Substitutions in a nanobody against adenosylcobinamide kinase

The target was adenosylcobinamide kinase from Bacillota, possibly one domain of it.

Target sequence: MEMIIGGAYQGKTEYARKQYPQLRWSDGGSVTEEELMNAQGVTGFQQYIRSELENGKDVSDLAEKIICKNPDIVLVSQEVGYGVVPVDAFDRKYREAVGRVCTKLAAYSHKVTRVICGIGTVIKDD

Starting nanobody, numbered sequentially along the chain: DVQLVESGGGLVQPGGSLRLSCAASGFTSSLLSMGWFRQAPGKEREFIGAIALPLGIVYYEVSEKGRFTISRDNSKNTLYLQMNSLRPEDTAVYYCAAKESGRGGLPYQYWGQGTLVTVSS

Predicted structure:
């Protein structure tokens, strides 16, 4: 598993597509769970988590499910834990869920790259 | 490259217990995940759960939580399925499966031939 992370508008999706030009990329905002478990690469992974929570679904086991069913996936995810704490209860739940899921995925991943202003820095390489 | 052989199936009474084994052989160092599936007569194959290698992270999909336990013996490359409080609905052929390194496509590439579990009085 590999993760490419960064803040909004940092160019992480473009970076990921350049690193893996032959990879089939799916949009996390539109994939089904079945598509996620069979995908090569997923952009906007935080949007998949948002969609699941909006539909009242539990994501507490999502990291383990991905690790067990699709351990080779490349995930591009927005970092959603920095800055001002949201006042909206759903946005706090969303922020916490992305943090918990992505922390488990990053711990499993052999490589994690952080993208800032289009520049990738490898922060984990096992 | 990888061969999977299930064992431990048989006839058991309702409420009984059974432990299935899956011996993995060949080039097993490339395996990322191993899992258990079952197929009852006339039904589609059902995912039970899996273990991620080498860390041993387990995921269960079967709603019968607490009855089934997936474990592994690293020294023997053996995957286990412990089944407790068995019911007639658990009657099926149980399959071991494994996924190796490779992005996208089928979730599991290697399959055993299956072991029959019959739960009947």

All structures and outcomes here came from computed predictions, not from measurements.

1. The first mutant carried G105->I in CDR3, where the glycine only grazed target R24 and N38. It ranked lower than the starting design, which remained the reference. Isoleucine merely brushed N38, so it probably added bulk without useful packing.

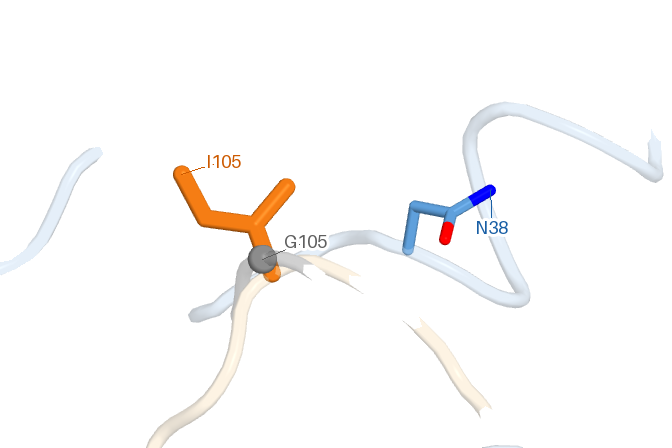
G105->I beside target N38, with the old residue gray, the new one orange and the target's residues blue. Only one of the repeated predictions is pictured each time, with dashes for its possible hydrogen bonds; the text goes by what most predictions agree on, which may be fewer bonds.

2. A52->W replaced a CDR2 alanine resting against target I67 and C68. The substitution was predicted to be very harmful. No reliable binding pose emerged, suggesting too little room for an indole ring against this helix.

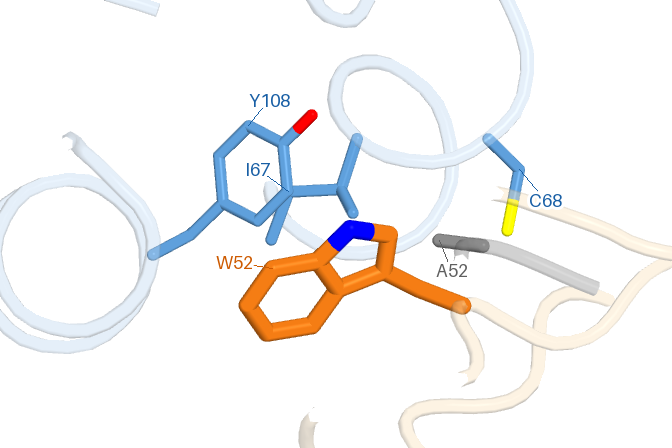
A52->W with target I67, C68 and Y108.

3. L32->N, I51->Y, Y59->Q and R103->H came together. L32 had packed against target P71 and D72, and Y59 across D61, E64, K65 and C68; the other two made only glancing contact. The mutant scored far below the reference and could not be placed with confidence. Losing the leucine and tyrosine packing was a plausible cause.

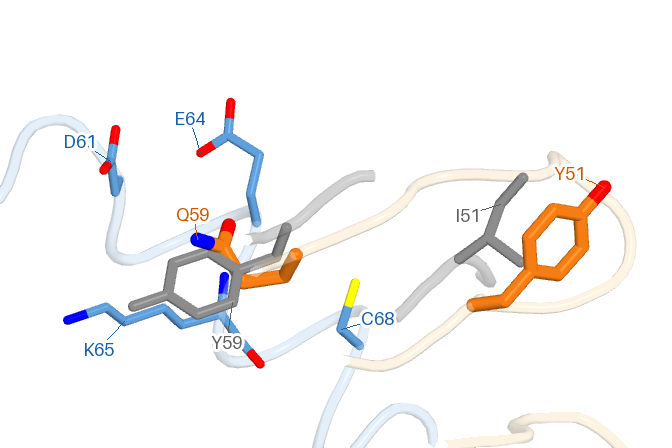
Y59->Q and I51->Y with target D61, E64, K65 and C68.

4. P54->K changed a CDR2 proline that had no consistent target contact. The mutant was predicted to bind more tightly and became the reference. K54 lay against target Y108 and hydrogen-bonded to its backbone, although binder A52 stopped packing against C68. Lysine's length and amino group probably offered a reach and a donor that proline lacked.

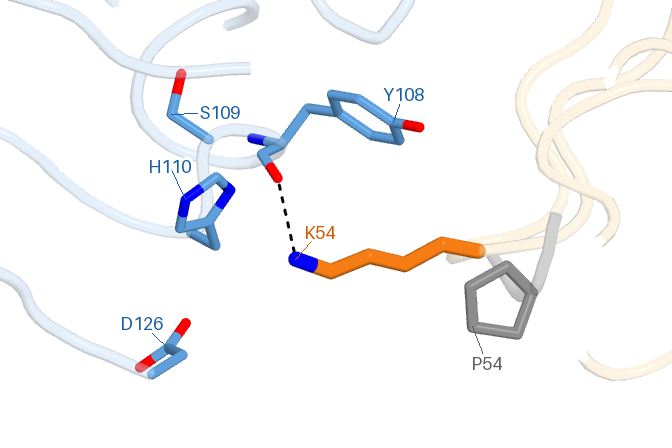
P54->K with target Y108, S109, H110 and D126.

5. L55->V shortened a CDR2 residue that leaned on target Y108. It was predicted to be neutral and was not kept. Valine still reached Y108, so a smaller hydrophobe apparently sufficed. Binder K54 lost its hold on that tyrosine and binder E61 its salt bridge to K65, with no evident cost.

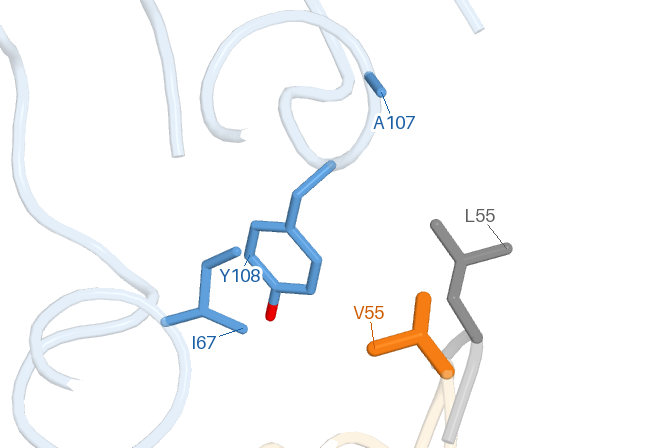
L55->V with target I67, A107 and Y108.

6. S101->P, R103->K and Y108->D altered CDR3. The first two positions had skimmed target D72, while binder Y108 hydrogen-bonded to the target's C68 backbone. This mutant ranked far lower. K103 and D108 found no steady partner, and binder S33 no longer packed against C68. Aspartate was probably too short to replace the tyrosine, though the other substitutions may have contributed.

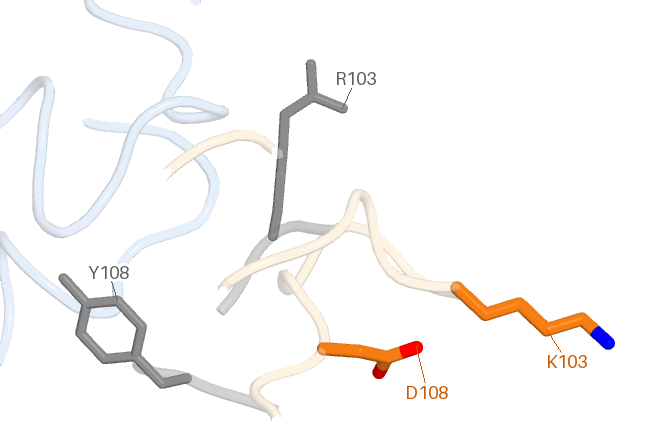
R103->K and Y108->D, with the old binder laid onto the new pose and no target residue near enough to draw.

7. Next came L32->D, V58->N, Y59->W and S101->G. L32 had touched target P71, Y59 had covered the D61 to C68 stretch and hydrogen-bonded to K65, and V58 and S101 were peripheral. The set was predicted to be strongly deleterious, with no dependable pose. A charge against proline or an oversized ring on the helix could have been responsible.

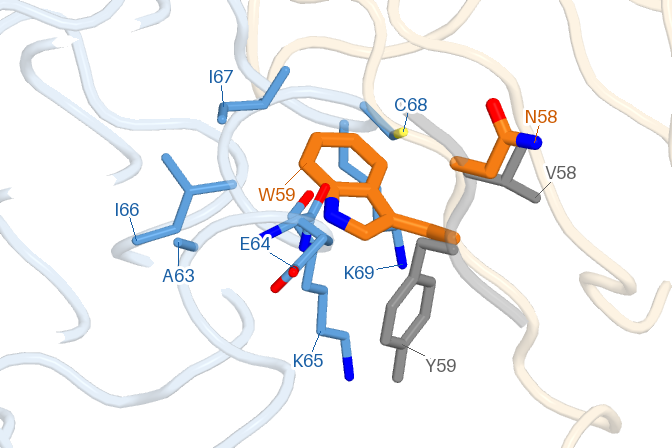
Y59->W and V58->N, laid onto the earlier design's pose, with target residues A63 through K69.

8. This mutant combined S33->H, Y59->N and G104->M. S33 had hydrogen-bonded to the target's C68 backbone, Y59 lay along the same helix, and G104 brushed target N38 and Q40. It scored far below the reference, and its placement was uncertain. Histidine may have crowded C68, while asparagine offered much less surface than tyrosine.

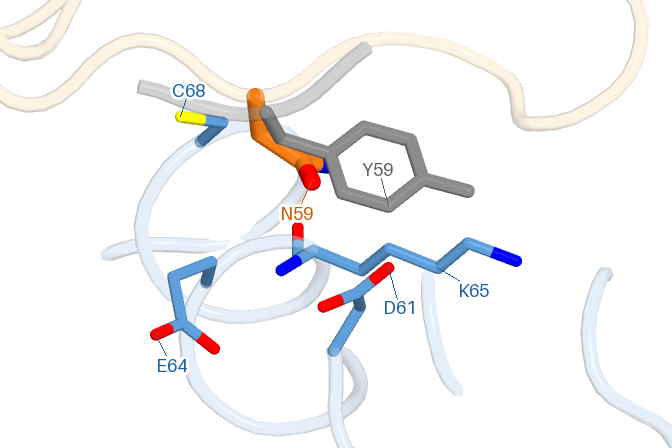
Y59->N with target D61, E64, K65 and C68.

9. I51->V, L55->M, Y59->I and R103->H changed the leucine on target Y108, the tyrosine on the helix and two marginal residues. Binding was predicted to be much weaker. M55 still met Y108, but I59 packed against only K65 and C68, and the binder lost its K54 hydrogen bond and E61 salt bridge. Isoleucine likely could not span the helix as the ring had.

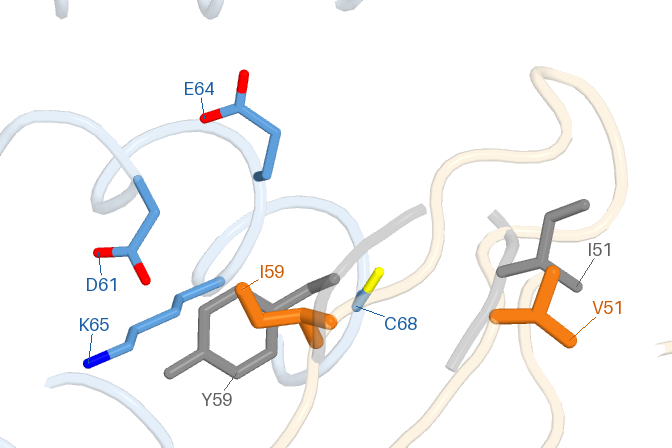
Y59->I and I51->V with target D61, E64, K65 and C68.

10. I51->F, I57->K, V58->N and R103->Y were tried together. Of the old residues, only I57 made substantial contact, with target E64, I67 and Y108. The mutant ranked far lower and gave no trustworthy pose. Placing a charge against hydrophobic I67 was one possible reason, and distortion of CDR2 another.

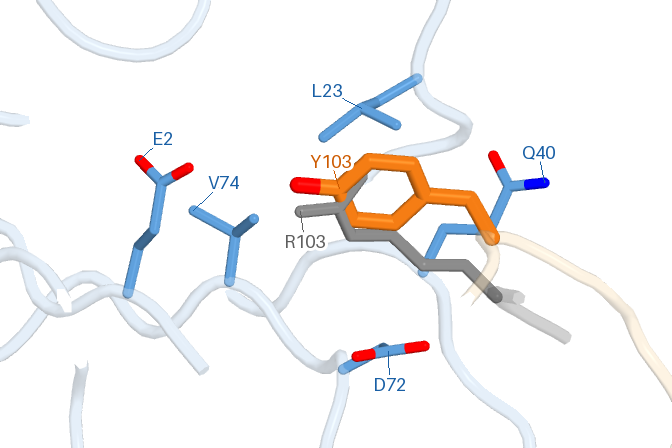
R103->Y with target E2, L23, Q40, D72 and V74.

11. M34->E, K99->I and G104->P followed. M34 had no lasting target contact, K99 rested on target P71, and G104 grazed N38 and Q40. The combination was predicted to be beneficial and became the reference. I99 packed against K69 as well as P71, P104 met Q40, and E34 stayed out of contact. Binder K54 gained a salt bridge to target D126, while also nearing the like-charged K124. Better CDR3 packing probably helped, but no substitution was isolated.

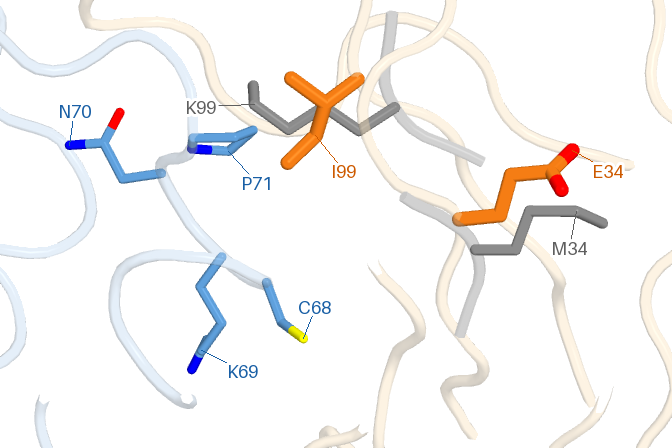
K99->I and M34->E with target C68, K69, N70 and P71.

12. P104->Y replaced the new proline lying against target Q40. It was predicted to be harmless but no better, so proline stayed. Tyrosine reached target L23, Q40 and D72, while binder L32 lost its packing with D72 and P107 with N38. The gains and losses may have cancelled.

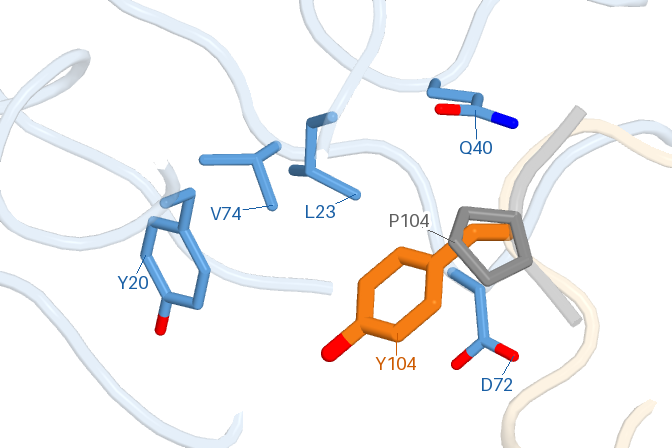
P104->Y with target Y20, L23, Q40, D72 and V74.

13. The next substitutions were L32->K, I57->L and S101->N. L32 had sat against target P71 and D72, I57 against E64 and I67, and S101 at the edge of D72. The mutant scored below the reference. K32 formed a salt bridge with D72, but L57 lost E64, and the binder's K54 bridge to D126 and R103 backbone bond to D72 disappeared. The new charge pair apparently did not compensate.

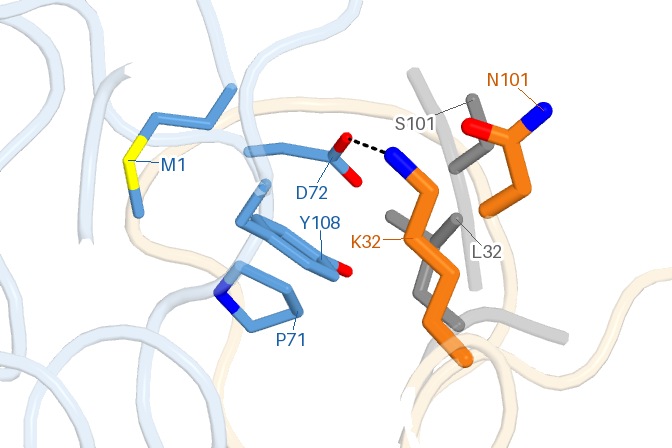
L32->K and S101->N with target M1, P71, D72 and Y108.

14. I51->M, A52->L, K54->F and I99->Q came as a set. I51 and A52 lightly touched target C68, K54 engaged Y108 and D126, and I99 covered K69 and P71. The set was predicted to be very harmful. The pose shifted, with L52 on target E64 and I67, F54 on A107, and Q99 bonded to the I67 backbone. Binder L32 left P71 and D72, and S33 lost its C68 bond. As with tryptophan, bulk at 52 may have displaced the nanobody.

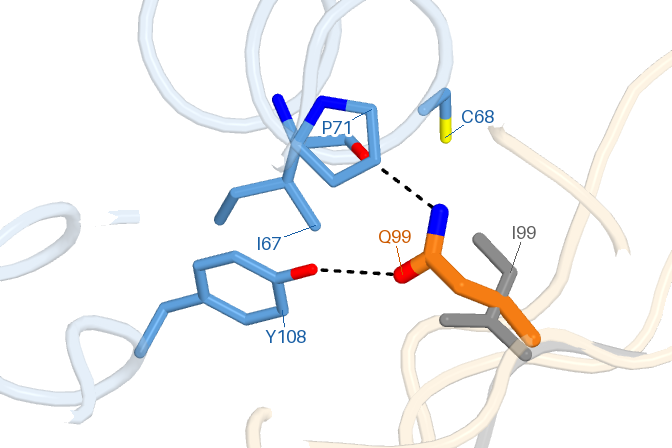
I99->Q with target I67, C68, P71 and Y108, the old binder laid onto the new pose.

15. L32->H, S33->F and P104->Y changed residues contacting target P71 and D72, C68, and Q40, respectively. The mutant ranked far lower, without a convincing pose. Since P104->Y alone had been neutral, suspicion fell on the CDR1 pair, particularly a large ring replacing the small, hydrogen-bonding serine.

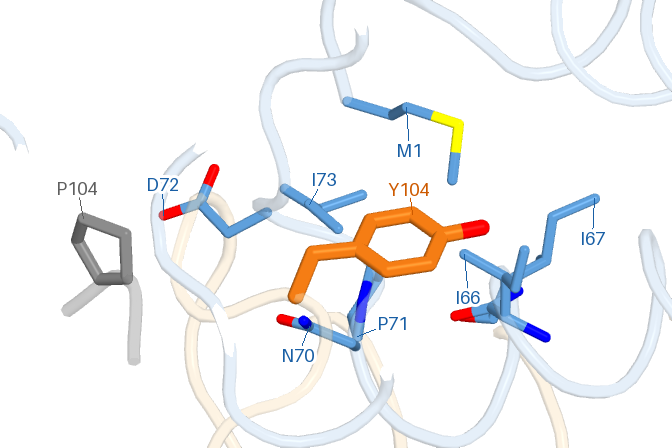
P104->Y, laid onto the earlier design's pose, with target residues including I67, N70, P71 and D72.

16. V58->T, S101->R, L106->E and P107->G were combined. V58 had skimmed target E64 and C68, S101 had skimmed D72, L106 lacked a stable contact, and P107 packed against N38. The mutant ranked higher and became the reference. T58 and R101 remained marginal, E106 and G107 made no steady contact, and binder R103 lost its backbone bond to D72. The contacts did not explain the gain.

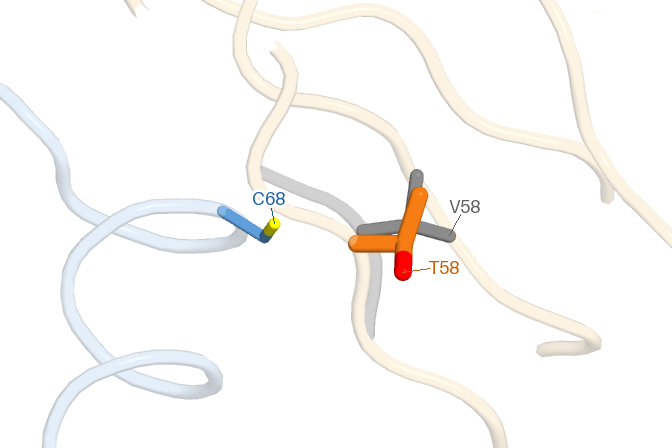
V58->T with target C68.

17. I99->W, E100->R, R101->N and G105->F all lay in CDR3. I99 had packed against target K69 and P71, and the G105 backbone hydrogen-bonded to A39 and N70; the others hardly reached the target. The mutant was predicted to bind more weakly. W99 and F105 both packed broadly and bonded to D72, but G105's bonds were gone and binder S33 lost C68. The large rings probably made their contacts at the expense of existing ones.

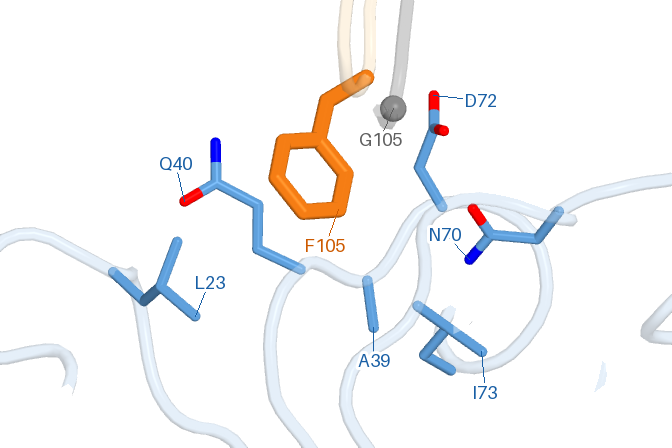
G105->F with target L23, A39, Q40, N70 and D72, the old binder laid onto the new pose.

18. Y59->F, I99->L, P104->L and Y108->P changed the residues packed on the target's helix, on K69 and P71, and on Q40 and D72, plus the tyrosine bonded to C68. The mutant scored below the reference. F59, L99 and L104 kept the same partners, but P108 made no steady contact and binder G105 lost its backbone bonds. Proline lacks the tyrosine hydroxyl, and CDR3 may also have changed shape.

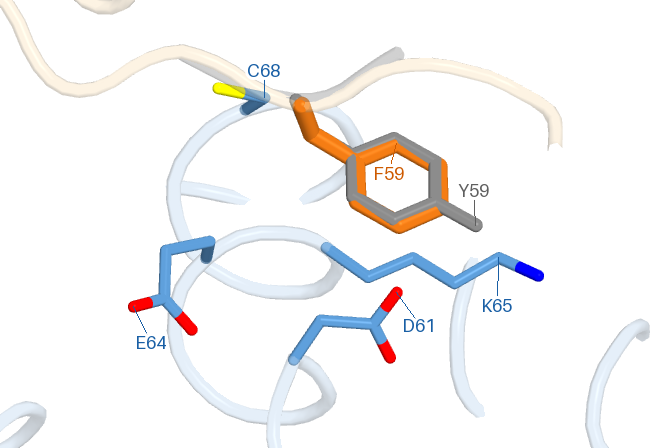
Y59->F with target D61, E64, K65 and C68.

The best design was mutant 16, which ranked far higher than the start and had a confidently predicted interface. It carried M34->E, P54->K, V58->T, K99->I, S101->R, G104->P, L106->E and P107->G.

Final sequence: DVQLVESGGGLVQPGGSLRLSCAASGFTSSLLSEGWFRQAPGKEREFIGAIALKLGITYYEVSEKGRFTISRDNSKNTLYLQMNSLRPEDTAVYYCAAIERGRPGEGYQYWGQGTLVTVSS

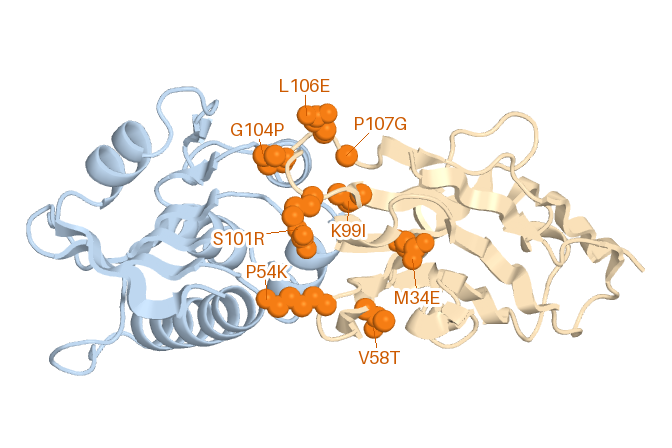
The final complex, with the target pale blue, the binder pale orange and side chains that differ from the start as orange spheres.

The predictions favored a binder that gripped the target from D61 to D72, centered on C68. Binder S33 and Y108 hydrogen-bonded to the C68 backbone, with small A50 alongside. Aromatic Y59 and branched I57 covered the helix, F47 met K69, and aliphatic L32 and I99 packed around P71. At the edges, binder K54, the only substitution predicted to be helpful on its own, reached target Y108 and D126. Proline or tyrosine at 104 covered target Q40, and glycine at 105 offered its backbone to A39 and N70.

The predictions disfavored bulk at binder positions 52 and 105. Mutants that enlarged S33, made L32 polar, or replaced I57, Y59 or binder Y108 also ranked lower, though always with other substitutions present. Extra contacts generally did not pay when they displaced those around target C68.